# Side-chain replacements in a minibinder against a Metallosphaera DUF2299 protein

The target, a DUF2299 domain-containing protein from Metallosphaera: MNDSEKVLDDKLRGWLGDLGLKVWTPAGAKEHLHLSSTPQQGGPVIDVIRPTNLTPFYIVGMGIGIHQSHQDSLRKMSTSERKSFINEIKYFLLEMELDVAFFPLNQEIPQVINVSKIVMMNGLKANKFLEAYYAVKNGGAYVLMRFAESFGNQAEKVDTKYG

The starting minibinder, of 93 residues: MEEKIKSASTAFGKAANIFLIYLKSNKSSGNEKLDPEYLAKLKKYIDEYVELLAMMKPSEKEIKEYLEDAREVLDNEELFERLEEKMEEVLKR

Predicted starting complex, target first:
Amino acid sequence: MNDSEKVLDDKLRGWLGDLGLKVWTPAGAKEHLHLSSTPQQGGPVIDVIRPTNLTPFYIVGMGIGIHQSHQDSLRKMSTSERKSFINEIKYFLLEMELDVAFFPLNQEIPQVINVSKIVMMNGLKANKFLEAYYAVKNGGAYVLMRFAESFGNQAEKVDTKYG
Amino acid sequence: MEEKIKSASTAFGKAANIFLIYLKSNKSSGNEKLDPEYLAKLKKYIDEYVELLAMMKPSEKEIKEYLEDAREVLDNEELFERLEEKMEEVLKR
Repeated sequence: MNDSEKVLDDKLRGWLGDLGLKVWTPAGAKEHLHLSSTPQQGGPVIDVIRPTNLTPFYIVGMGIGIHQSHQDSLRKMSTSERKSFINEIKYFLLEMELDVAFFPLNQEIPQVINVSKIVMMNGLKANKFLEAYYAVKNGGAYVLMRFAESFGNQAEKVDTKYG
Repeated sequence: MEEKIKSASTAFGKAANIFLIYLKSNKSSGNEKLDPEYLAKLKKYIDEYVELLAMMKPSEKEIKEYLEDAREVLDNEELFERLEEKMEEVLKR
């Protein structure tokens, strides 16, 4: 890793920190760079990954765990209805210029949906990085809203007016 | 997102494997003809990712190993043919 690349890796930590986010590297991370971040009060975790020290880009991503009740609802759908629901998500995220992956691979019922965007290192400034960061955050919010709209919002079972 | 794919042993292979997993996840099952608009968007995605991977200046061996793995992983001839076409263009540069 050359000095300019190390400087940019360090700048990413600073840019996330300037937003007031909690930032850490997960235990056991195998990537050259893996920064996880979340709001101080909690919320979705967004990752910034550089797979190897030769990779000329960062991956900004959010993994969304699908609640078991929503997985069950998808399982009860016909094959045609389930494919339509999943494809609508794929189409919308593709129009937002976001990458999406459904895990486990080769399964009809996703347990995790990963929304991500690639950011080039060459010429990277804070504004370009943050645009990608918030695009991923918005894509993740879309997925959560789509599931809540179709199958019910599990997160709203808790009365938040006291918190 | 680590896979036991032959090409994943190099830096190029590790980075390229991420895109291959994405393509696998986004295709429909089988080899059926898909919505032409969606298929066109996936082909554009391939073009963009190949340009990113080309910046790593992969060797002929790295590209060939990647394409061998991609043929097995992608169960869609049209997407594989586009990937192959674009990667072979990288070799000519």

The site on the target centred on strands bearing Phe57, Ile59, Phe103, Ile118 and Met120, with the acidic Asp99 among them. Loops around Pro56 and Leu105 bordered this surface, as did a helix carrying Lys90, Tyr91, Leu94 and Glu95. The binder lay across the site with its first and second helices.

All structures described here, and all gains, losses and ties in binding, were computed rather than measured. Each design made one replacement in the best binder so far, the incumbent, and was compared with it.

## p.Ile21Leu

The p.Ile21Leu design was predicted to bind less strongly than the incumbent. Ile21, in the binder's first helix, had rested against target Phe103, whereas the leucine variant could not be placed reliably. Since the two side chains are isomers, shape probably mattered here as well as hydrophobicity.

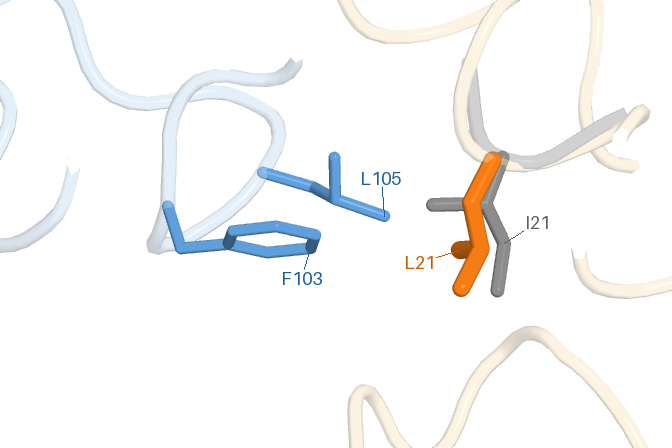
The p.Ile21Leu replacement, with the old side chain in gray, the new one in orange, and target Phe103 and Leu105 in blue. Dashes in these pictures mark polar contacts in a single prediction; a bond that most other predictions lack is treated as absent in the text.

## p.Ser25Asn

Computationally, the binder carrying p.Ser25Asn bound unfavorably compared with the incumbent. Ser25 of the first helix had lain against target Ala101 and hydrogen-bonded to the backbone of Phe102, while its own backbone bonded to target Lys90. No dependable arrangement emerged for asparagine, which may have been too long for so close an approach.

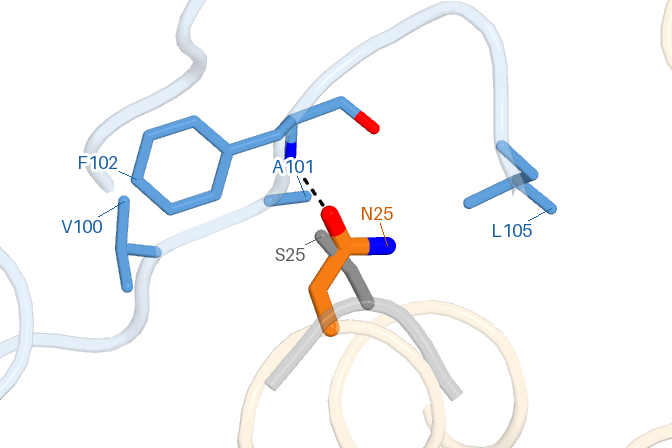
The p.Ser25Asn replacement beside target Val100, Ala101, Phe102 and Leu105.

## p.Tyr38Thr

For p.Tyr38Thr, the prediction was worse binding. Tyr38, in the binder's second helix, had covered Lys90, Tyr91 and Leu94 on the target helix. Threonine presumably could not span that patch, although its contacts remained uncertain.

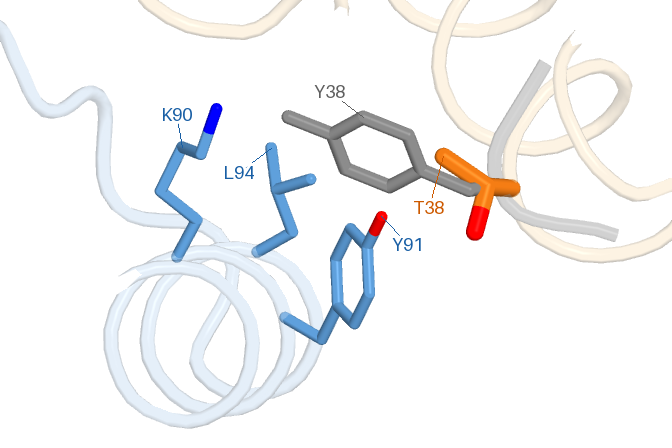
The p.Tyr38Thr replacement with target Lys90, Tyr91 and Leu94.

## p.Met56Gln

Predicted engagement of the target waned sharply with p.Met56Gln. Met56 of the second helix had nestled against target loop residues Leu54 and Pro56, and the variant gave no trustworthy complex. Glutamine has a similar reach, so its polar amide was the likelier liability. The starting binder remained the incumbent.

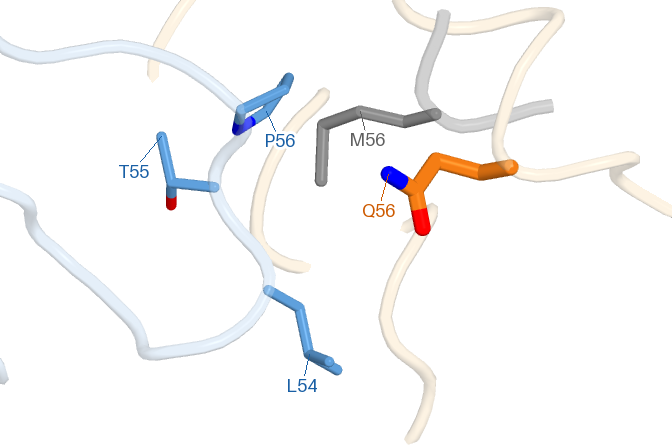
The p.Met56Gln replacement near target Leu54, Thr55 and Pro56.

## p.Leu52Ile

Modelled binding was enhanced by p.Leu52Ile, and this design became the incumbent. Leu52 in the second helix had contacted target Ile118 and Met120; isoleucine kept Met120 and exchanged Ile118 for Phe57.

Elsewhere, the backbone of binder Lys27 gained a hydrogen bond to target Lys90, binder Tyr45 gained one to target Asp99, and binder Glu37 no longer sat near the like-charged target Glu95. The altered branching may have seated the whole binder slightly differently.

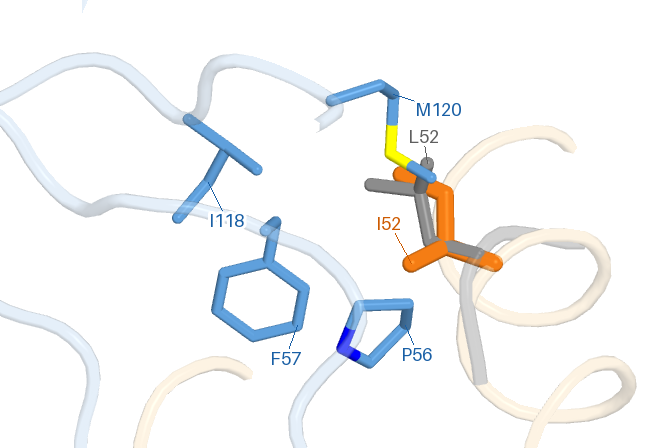
The p.Leu52Ile replacement among target Pro56, Phe57, Ile118 and Met120.

## p.Met56Gln

Assessed on the Ile52 background, p.Met56Gln was predicted to bind far less strongly than the incumbent. Methionine had still touched target Leu54 and Pro56, and glutamine again left the binder's placement in doubt. The change one helical turn away apparently did not relax the preference for a nonpolar residue.

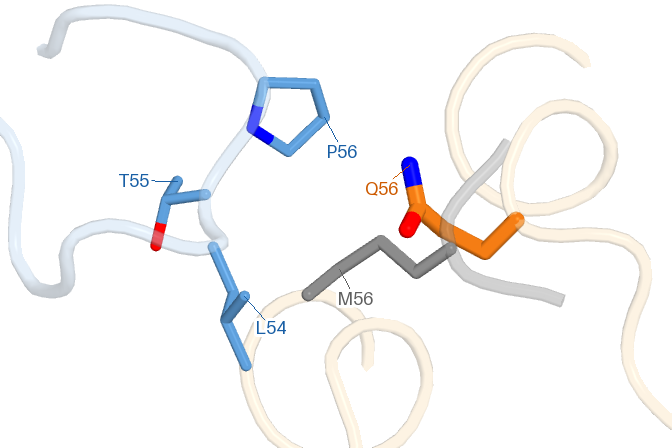
The p.Met56Gln replacement beside target Leu54, Thr55 and Pro56.

## p.Lys41Ile

Computationally, the binder carrying p.Lys41Ile compared very unfavorably with the incumbent. Lys41 of the second helix had both leaned on target Leu94 and formed a salt bridge with target Glu95. The variant's contacts could not be established, but isoleucine is shorter and uncharged, making loss of the ion pair a plausible cause.

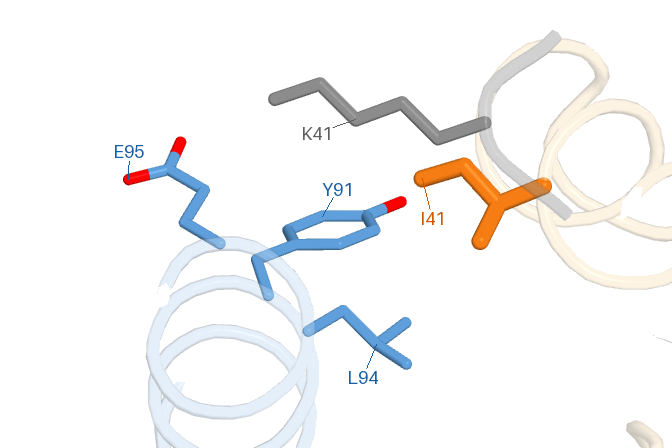
The p.Lys41Ile replacement with target Tyr91, Leu94 and Glu95.

## p.Met55Trp

For p.Met55Trp, predicted binding came out about the same. Met55 in the second helix had contacted target Pro56 and Met120; tryptophan kept both and reached Asn122. Binder Ile18 also met target Phe57, but binder Lys14 left target Thr52 and binder Lys27 lost its bond to target Lys90. These gains and losses may have cancelled, and methionine was retained.

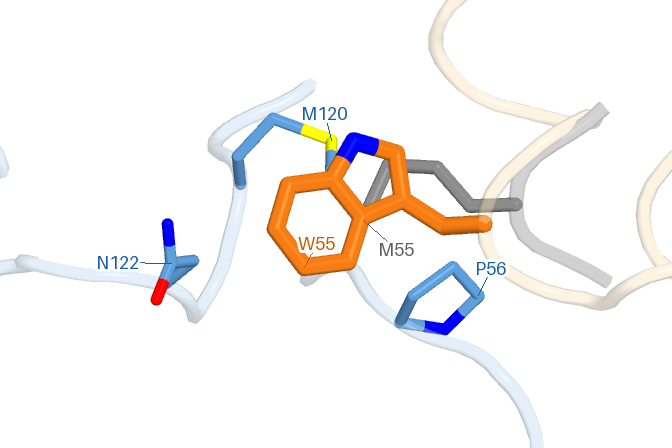
The p.Met55Trp replacement near target Pro56, Met120 and Asn122.

## p.Met56Lys

Modelled engagement fell steeply with p.Met56Lys. Where methionine had fitted against target Leu54 and Pro56, lysine yielded no credible binding arrangement. Together with the glutamine designs, this suggested that length and flexibility were not enough if the side chain ended in a polar or charged group.

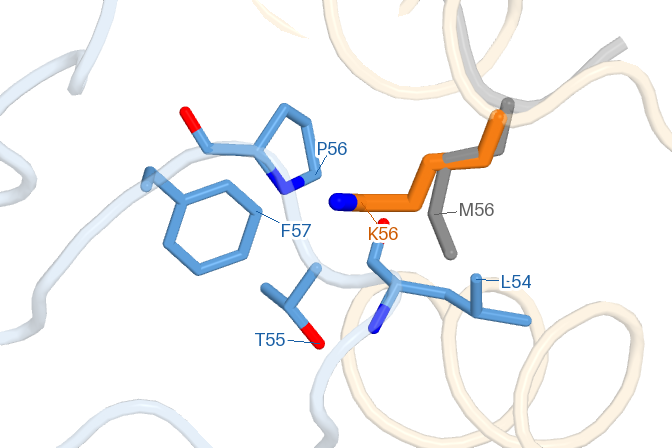
The p.Met56Lys variant laid onto the earlier design's pose, with target Leu54, Thr55, Pro56 and Phe57.

## p.Ser25Asn

When p.Ser25Asn was examined with Ile52 present, predicted binding was again diminished. Serine had retained its contact with target Ala101 and its hydrogen bonds to Lys90 and Phe102, while the asparagine complex was too uncertain to interpret. The repeat supported the inference that a small side chain suited this spot beside the target's backbone.

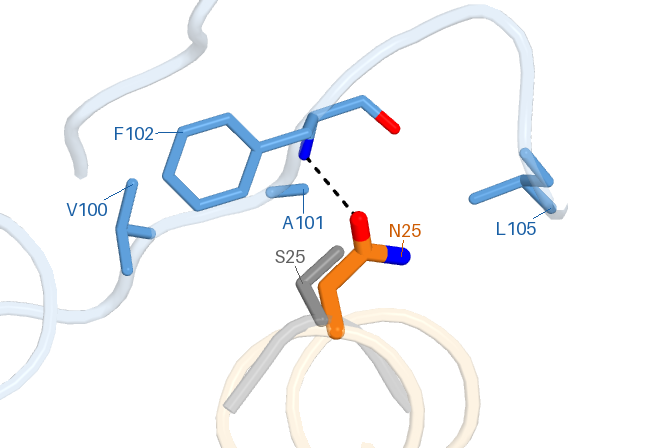
The p.Ser25Asn replacement with target Val100, Ala101, Phe102 and Leu105.

## p.Ile21Tyr

The p.Ile21Tyr design was computed to bind less strongly than the incumbent. Ile21 had by now contacted both Phe103 and Leu105 of the target, but tyrosine kept only Leu105. The bond from binder Lys27 to target Lys90 also disappeared. With leucine and tyrosine both disfavored, the compact, β-branched isoleucine seemed the better match for Phe103.

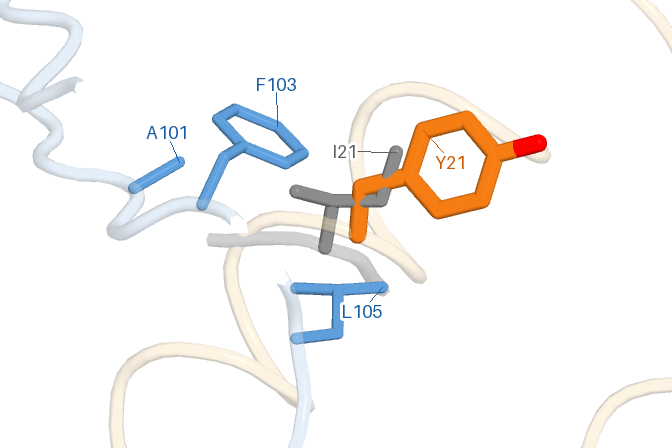
The p.Ile21Tyr replacement beside target Ala101, Phe103 and Leu105.

## p.Tyr45Lys

Computationally, the binder carrying p.Tyr45Lys bound far more favorably than the incumbent and succeeded it. Tyr45 of the second helix had touched and hydrogen-bonded to target Asp99. Lysine instead formed a salt bridge with Asp99 and lay against target Leu94. This pairing of charge complementarity with nonpolar contact probably drove the gain.

Binder Phe19 also recovered its starting contacts with target Phe57 and Ile118. Against that, binder Lys14 and Tyr49 drew away from target Thr52 and Ile118, respectively, and binder Glu37 again approached target Glu95.

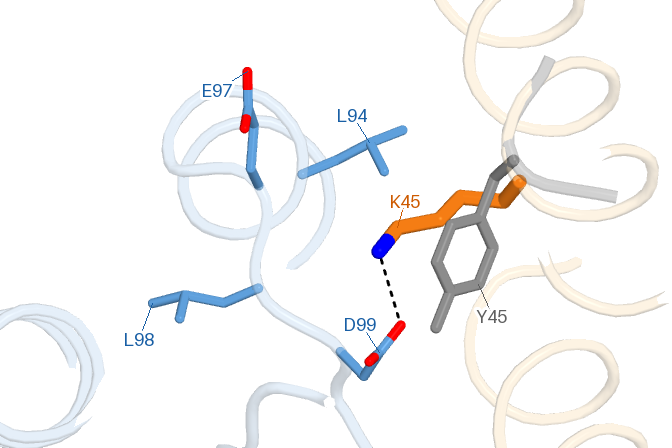
The p.Tyr45Lys replacement among target Leu94, Glu97, Leu98 and Asp99.

## p.Lys14Gly

For p.Lys14Gly, the prediction was poorer binding, so lysine stayed. Lys14 had only grazed target Thr52, and glycine made no lasting contact, a difference that hardly explained the result. Glycine's low helix propensity may have unsettled the binder's first helix.

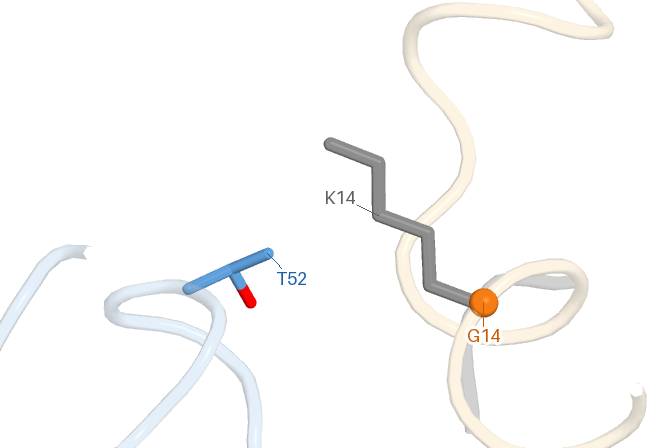
The p.Lys14Gly replacement near target Thr52.

## p.Lys24Val

Predicted engagement intensified with p.Lys24Val, which was carried forward. Lys24 in the first helix had hydrogen-bonded to target Asn106, whereas valine merely brushed Leu105 and Asn106. Meanwhile, binder Ile5 settled against target Leu105, and binder Lys14 regained target Thr52. Valine's own contacts explained little, but the packing gained elsewhere may have outweighed the lost hydrogen bond.

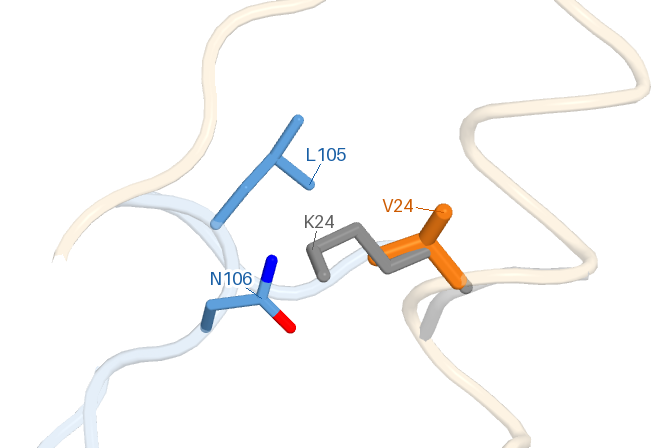
The p.Lys24Val replacement beside target Leu105 and Asn106.

## p.Glu3Ser

Modelled binding was essentially unaffected by p.Glu3Ser, and the incumbent stood. Glu3, in the binder's N-terminal loop, had made only glancing contact with target Asn106, and serine had no consistent partner. The position appeared too peripheral for this replacement to matter.

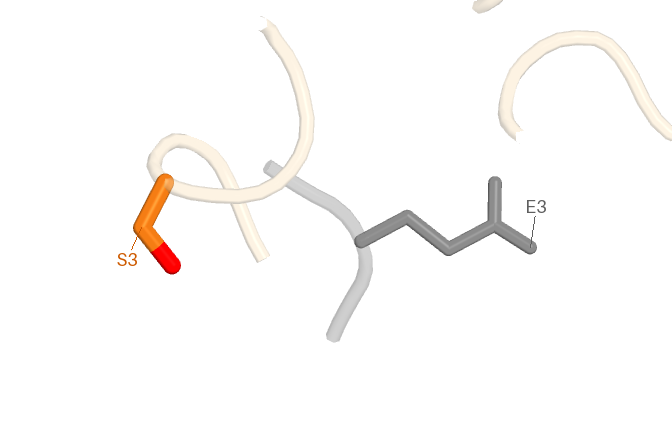
The p.Glu3Ser replacement, with the old binder laid onto the new pose and no target residue close enough to be drawn.

## The resulting binder and the target's preferences

The best design combined p.Leu52Ile, p.Tyr45Lys and p.Lys24Val, and was predicted to bind far better than the starting binder, through a confidently modelled interface.

Its sequence: MEEKIKSASTAFGKAANIFLIYLVSNKSSGNEKLDPEYLAKLKKKIDEYVEILAMMKPSEKEIKEYLEDAREVLDNEELFERLEEKMEEVLKR

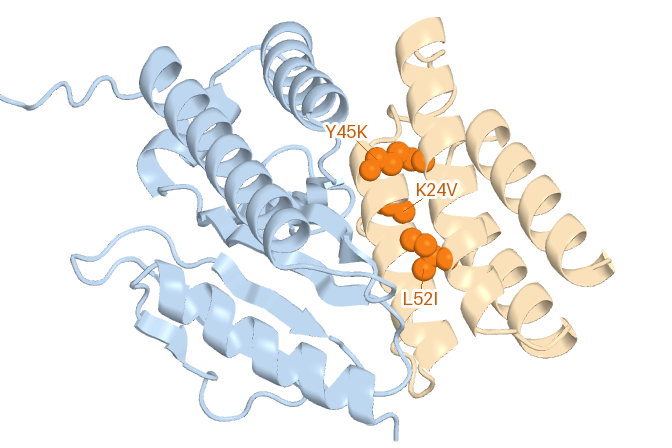
The whole final complex, with the target in pale blue, the binder in pale orange and the side chains that differ from the start as orange spheres.

The predictions favored a largely nonpolar binder face, with lysines opposite the target's acidic residues. Binder Lys41 and Lys45 paired with target Glu95 and Asp99, respectively, and both joined the large ring of binder Tyr38 against target Leu94. Isoleucine was preferred at binder position 21, facing target Phe103 and Leu105, and at position 52, facing Phe57 and Met120. A small serine at binder position 25 suited the target's backbone, methionine at 56 suited target Pro56, and valine outperformed lysine at 24. Binder Ala15, Ile18, Phe19, Tyr22 and Tyr49 also lined the target's strands, but were never varied.

The predictions weighed most heavily against polar or charged residues at binder position 56 and against exchanging Lys41 for isoleucine. They also disfavored leucine or tyrosine at 21, asparagine at 25, threonine at 38 and glycine at 14, while tolerating tryptophan at 55 and serine at 3.